Designing a nanobody against ribosomal protein bS6

The target was bS6, a protein of the small ribosomal subunit, from Verrucomicrobiota. Its site consisted mostly of beta strands, with some adjoining loop residues, and mixed charged, aliphatic and aromatic side chains.

Target sequence: MKRKYEGLIVLDTRGKEDTVDTIVSKIGRDMELEGARLEQIDHLGKRKFPYGSKKLTEGYFVNYIIEADTASLKMVEAKLRLSNEVHQQNFFRLEA

Starting nanobody: EVQLVESGGGLVQAGGSLRLSCVASGITISKALLAWYRQPPGNERDWVATIIIRKTDYADSVKGRFTVSRDNAKNTLYLQMNSLEPEDTATYYCWDEDNNIWGQGTLVTVSS

Predicted starting complex, target first:
């Protein structure tokens, strides 16, 4: 059964071979390859963390809306854990 | 013009609870990165909690006791404070990251 999810992804784009747009698109393609249907991408932009992180003090926030079954979502999460560009991933199931 | 107005502070005994409110105007808070900070007497402002979309983060000293939330219909950020300790005594401020705007603060005093 497919459900809608909101994925708030925080990117580390410092030191940058690729543009933000390229990274965002690659992540979207990775989600699709793992079986998710990409509905929407909303760039929230660079945000500073209110407290110092040992690893990152600011990041680029992107909100993805996807449709996926449970197995596909688990595969997406596993794929993103391997990405050097993804600092955090936060998926929330959407109602209806 | 962005404005943030805190309320709900007061005097409470240790172990008690308070809920702080931060009413925003001039921005739609649904996608904003918003935070609570506090300034204990004679000290600098310390970060307490952050919310963006559905993601929340907390300082270790308040984790499990404080909950940040938001009501988009009322354009209001909340901080629910439970199991209050005298060390939580401070002026509490809300903060909007995009505009670097602070509220005026609301005083919380926790008596032993």
């Amino acid at each position: 059964m497919k459900r809608k999810y909101e994925g708030l992804i925080v990117l580390d784009t410092r030191g940058k071979e690729d543009t933000v747009d390229t990274i965002v698109s690659k992540i979207g393609r990775d989600m699709e390859l793992e079986g998710a249907r990409l509905e929407q991408i909303d760039h929230l932009g660079k945000r500073k963390f209110p407290y110092g992180s040992k690893k990152l003090t600011e990041g680029y926030f992107v909100n993805y809306i996807i449709e996926a079954d449970t197995a596909s979502l688990k595969m997406v999460e596993a794929k993103l854990r391997l990405s050097n560009e993804v600092h955090q991933q936060n998926f929330f199931r959407l109602e209806a | 013009e962005v404005q943030l107005v805190e309320s709900g502070g007061g005097l409470v005994q240790a172990g008690g609870s308070l809920r702080l409110s931060c009413v925003a105007s001039g921005i739609t808070i649904s996608k904003a990165l918003l935070a609570w900070y506090r300034q204990p007497p004679g000290n600098e402002r310390d970060w307490v909690a952050t919310i963006i979309i559905r993601k929340t983060d907390y300082a270790d000293s308040v984790k499990g006791r404080f909950t940040v939330s938001r009501d988009n219909a009322k354009n209001t950020l909340y901080l629910q404070m439970n199991s209050l300790e005298p060390e939580d005594t401070a002026t509490y401020y809300c903060w909007d990251e995009d505009n670097n705007i602070w509220g005026q603060g609301t005083l919380v005093t926790v008596s032993s």

Numbering runs sequentially along each chain, without an antibody scheme. All structures and effects on binding were computed, and none was tested experimentally. Each mutant was compared with the parent sequence, meaning the best design up to that point.

The first mutant, D98Y, changed a CDR3 aspartate that formed a salt bridge with target Arg47. Predicted affinity decreased sharply. No reliable pose emerged, perhaps because tyrosine could not supply the negative charge that paired with the arginine.

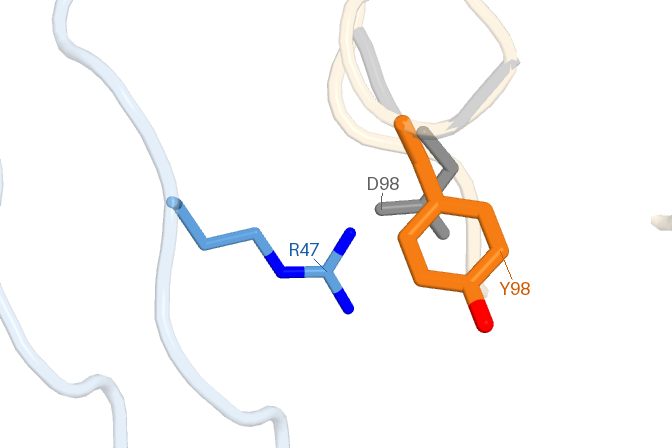
D98Y overlaid on the parent pose near Arg47, with the old side chain gray, the new one orange and the target blue. The close-ups each come from a single predicted structure, whose polar contacts are dashed; the discussion ignores those that don't recur across predictions.

T50S shortened a CDR2 threonine that only grazed target Pro50. The modelled interface was essentially unchanged. Serine brushed target Pro50 and Tyr51, and binder Ile52 gained contact with target Leu44. The missing methyl group apparently mattered little, and threonine was kept.

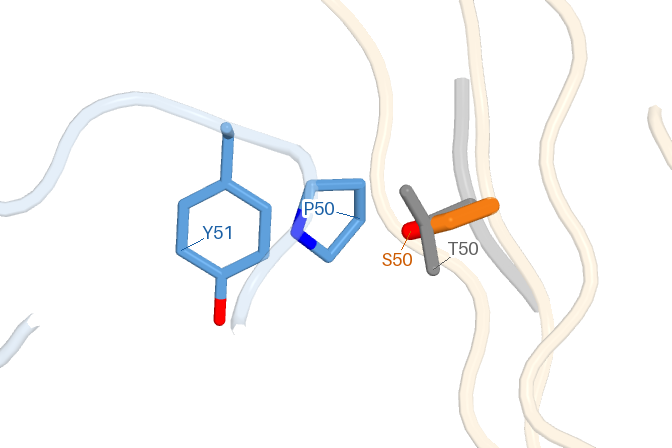
T50S beside target Pro50 and Tyr51.

W95F replaced a CDR3 tryptophan that also lay lightly against target Pro50. This mutant came out far behind in the prediction. Phenylalanine made no lasting contact. Although binder Glu97 and Asp98 gained some packing, Glu97 lost its salt bridge to target Arg47 and its hydrogen bond to the Lys48 backbone, while binder Lys55 lost its hydrogen bond to target Gln88. The larger ring may have held nearby residues in position.

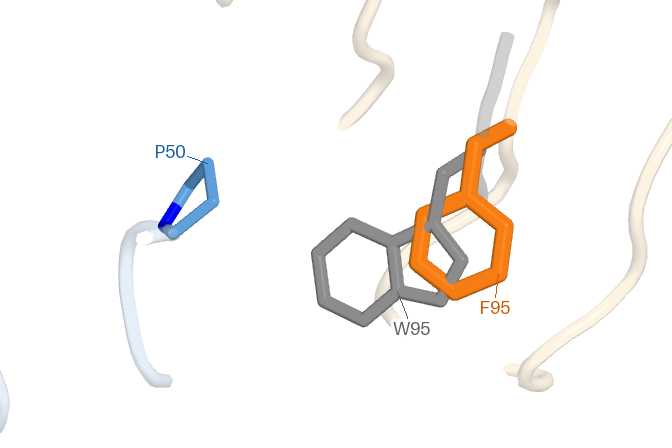
W95F near target Pro50.

I53M altered a CDR2 isoleucine resting against target Glu6, Leu8 and Leu44. The modelled interface improved, and this became the parent sequence. Methionine kept both leucine contacts and reached target Asn63, while binder Arg54 packed against Glu6, though Lys55 lost its bond to Gln88. A longer, unbranched side chain probably followed the strand surface more easily.

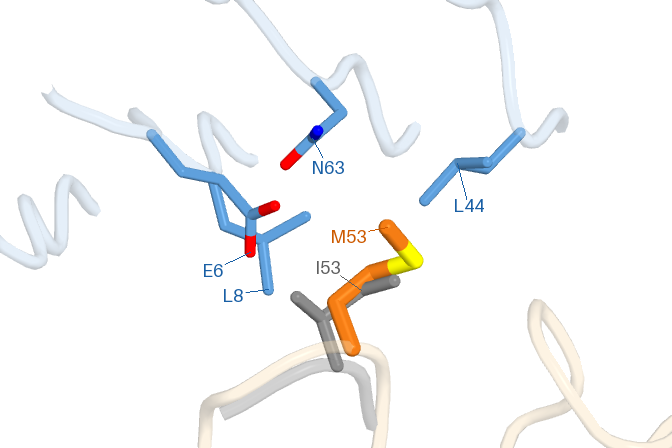
I53M among target Glu6, Leu8, Leu44 and Asn63.

R54N changed the neighbouring arginine, which formed a salt bridge with target Glu6 and lay against Glu6, Phe92 and Leu94. The mutant was predicted to bind much worse. Its pose was uncertain, plausibly because asparagine lacked both the charge and the reach of arginine.

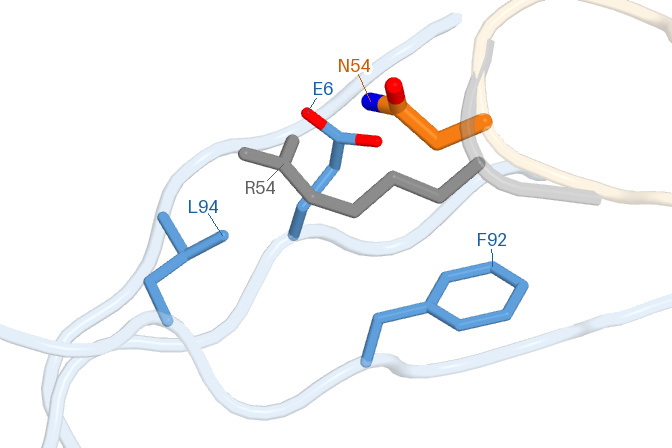
R54N overlaid on the parent pose near target Glu6, Phe92 and Leu94.

D98E lengthened binder Asp98, which in this parent made only marginal contact with target Arg47. Predicted affinity increased, and the change was carried forward. Glutamate formed a salt bridge with Arg47, and binder Ile52 gained packing against target Leu44. The extra methylene likely brought the charge within comfortable reach.

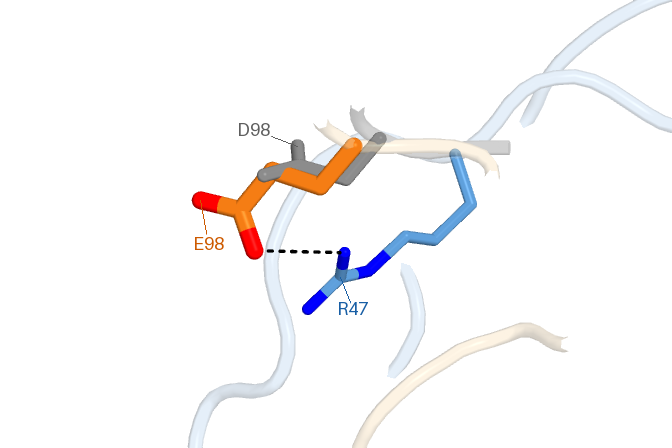
D98E beside target Arg47.

R54N was then tried in the parent containing Glu98, where the arginine still engaged target Glu6, Phe92 and Leu94. The modelled interaction got much weaker. Asparagine had no consistent partner, and binder Glu97 lost its bond to the target Lys48 backbone. The added CDR3 salt bridge apparently could not compensate for losing the arginine.

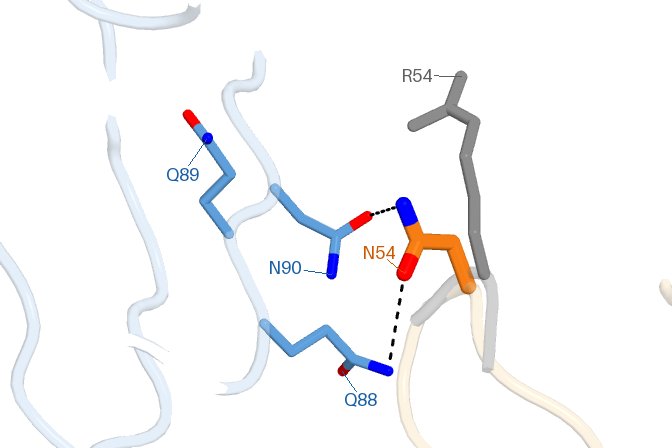
R54N near target Gln88, Gln89 and Asn90, with the parent overlaid on the mutant pose.

M53F put an aromatic ring in place of the methionine, which now lay against target Leu44 and Asn63. The modelled interface deteriorated greatly. Phenylalanine kept those contacts and added target Glu6, so the contacts alone did not explain the loss. A rigid ring may have fitted poorly.

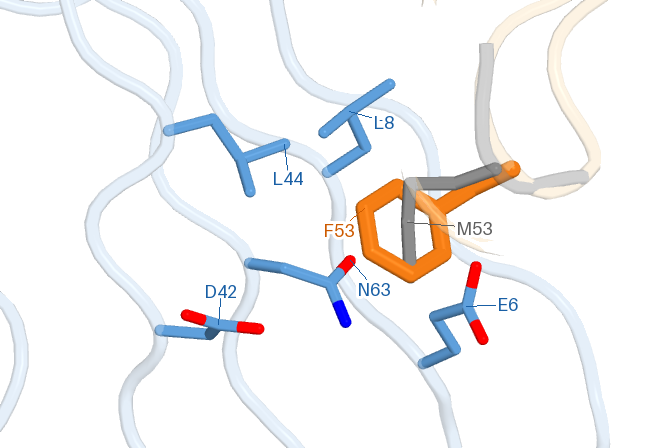
M53F among target Glu6, Leu8, Asp42, Leu44 and Asn63.

M53I returned the same methionine, with its Leu44 and Asn63 contacts, to the starting residue. Predicted affinity fell steeply. Isoleucine touched target Glu6, Leu8 and Leu44 but missed Asn63. Since phenylalanine had reached Asn63 and also fared poorly, the advantage of methionine probably lay in its shape and flexibility.

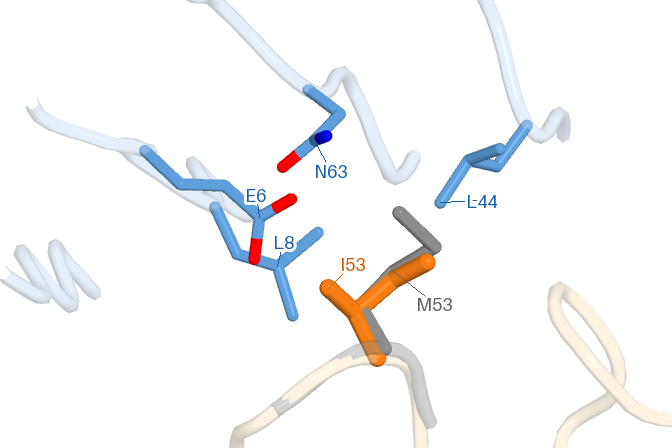
M53I among target Glu6, Leu8, Leu44 and Asn63.

R54F substituted phenylalanine for the arginine that paired with target Glu6 and leaned on Phe92 and Leu94. It came out far behind in the prediction. No dependable pose was found, suggesting that hydrophobic bulk could not replace the charge pair.

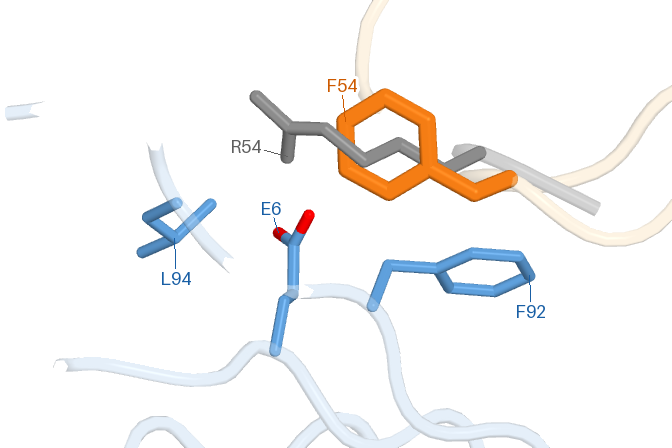
R54F near target Glu6, Phe92 and Leu94.

T50F enlarged binder Thr50, by then resting against target Pro50. Predicted affinity stayed about level, and the parent was retained. The ring contacted target Pro50 and Tyr51, and binder Ala35 also met Pro50, but Lys55 lost its packing with target Asn90. The position seemed to accept small and large side chains alike.

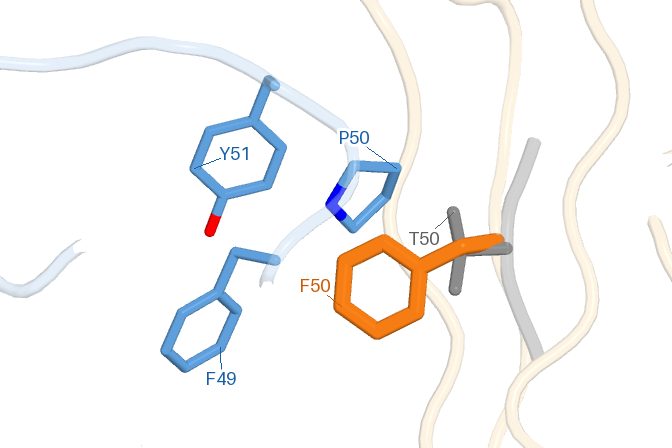
T50F beside target Phe49, Pro50 and Tyr51.

I52E placed an acid where a CDR2 isoleucine contacted target Leu44 and Phe61. This mutant was predicted to bind far worse. The model settled on no clear pose, probably because burying a charge against hydrophobic residues is costly.

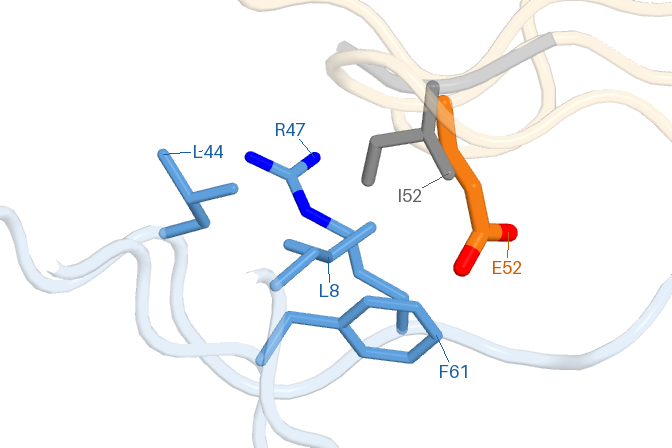
I52E overlaid on the parent pose near target Leu8, Leu44, Arg47 and Phe61.

D57E extended a CDR2 aspartate that packed against target Tyr51 and hydrogen bonded to it. The modelled interaction got stronger, making this the parent sequence. Glutamate gave up the hydrogen bond but lay against both target Phe49 and Tyr51. Binder Thr50 and Ile52 also met Phe49, and Thr50 bonded to the target Pro50 backbone. With the charge unchanged, the gain likely came from closer packing around these aromatics.

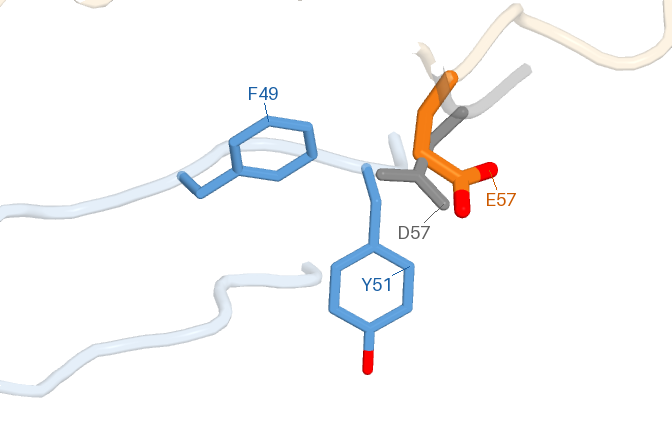
D57E beside target Phe49 and Tyr51.

E97Y replaced a CDR3 glutamate that packed against target Arg47, formed a salt bridge with it and hydrogen bonded to the Lys48 backbone. Predicted affinity decreased greatly. The mutant had no trustworthy pose, and a bulky, neutral ring presumably could not reproduce those polar interactions.

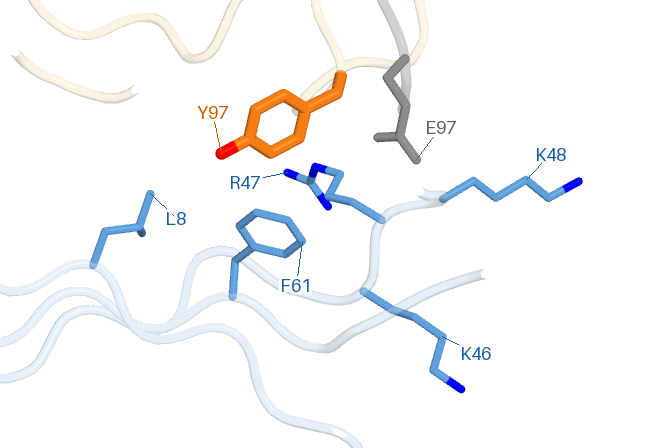
E97Y near target Lys46, Arg47 and Lys48.

R54D reversed the charge of binder Arg54, which now added a backbone hydrogen bond with target Glu6 to its salt bridge and its packing against Phe92 and Leu94. The modelled interface deteriorated severely. No convincing pose remained. Aspartate was short and would be expected to repel Glu6.

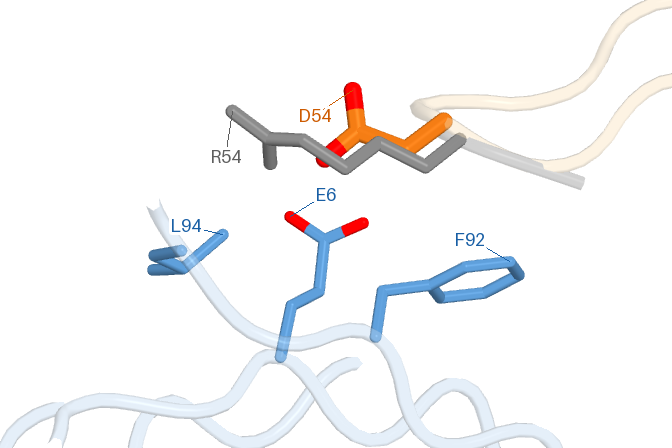
R54D overlaid on the parent pose near target Glu6, Phe92 and Leu94.

L33Q made a polar substitution at a CDR1 leucine lying against target Arg47 and Phe49. The modelled interaction became far weaker. Glutamine kept both contacts and bonded to the target Lys48 backbone, and binder Ile52 reached Arg47. However, binder Trp47 lost target Tyr51 and Gly52, and Thr50 lost its bond to the Pro50 backbone. The new hydrogen bond may have come at the expense of the surrounding fit.

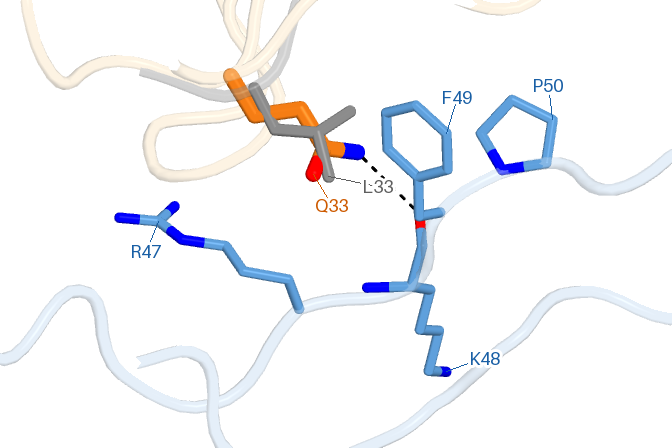
L33Q beside target Arg47, Lys48, Phe49 and Pro50.

L33F gave a ring to the same position facing target Arg47 and Phe49. The prediction put it far behind. Phenylalanine additionally reached target Phe61, but binder Lys55 and Glu57 lost Phe49, and Glu98 lost its packing against Arg47. The extra bulk probably displaced neighbouring contacts.

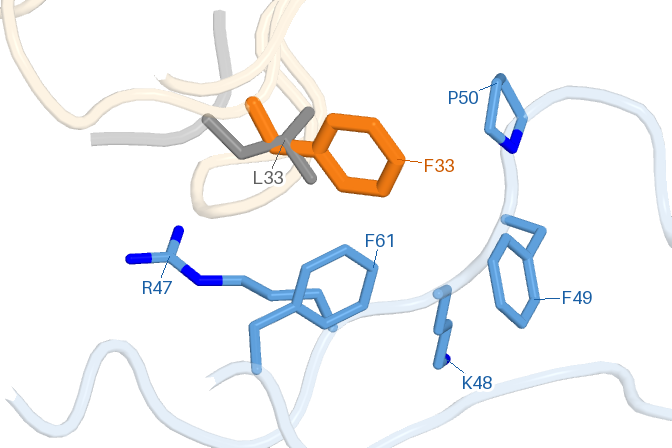
L33F among target Arg47, Phe49 and Phe61.

The best design overall combined I53M, D98E and D57E. It had a confidently modelled interface and was predicted to bind far better than the starting nanobody.

Final sequence: EVQLVESGGGLVQAGGSLRLSCVASGITISKALLAWYRQPPGNERDWVATIIMRKTEYADSVKGRFTVSRDNAKNTLYLQMNSLEPEDTATYYCWDEENNIWGQGTLVTVSS

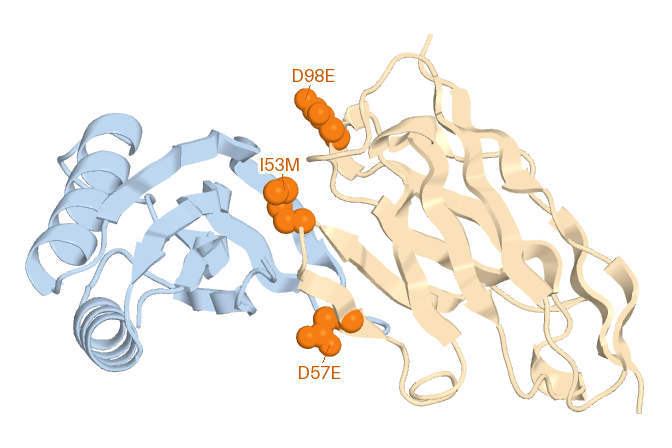
The final complex, with the target pale blue, the binder pale orange and the changed side chains as orange spheres.

For this target, the predictions favored charge pairs on either side of a closely fitted hydrophobic centre. Target Glu6 called for a long, positive side chain, supplied by binder Arg54, and target Arg47 for acids, supplied by Glu97 and Glu98. In the centre, the models preferred flexible methionine at binder position 53, hydrophobic isoleucine at 52 and leucine at 33, together covering target Leu44, Phe49, Phe61 and Asn63. Glutamate at 57 suited target Phe49 and Tyr51, and tryptophan at 95 mattered more than its modest contact suggested. Binder Lys31, Trp47 and Lys55 also lined the interface but were never varied, while position 50 tolerated both substitutions tried.

The predictions argued against removing the paired charges, placing an acid at 52 or glutamine at 33, and introducing phenylalanine at 33, 53 or 95. The changes they favored were modest ones that kept the character of a side chain and extended its reach.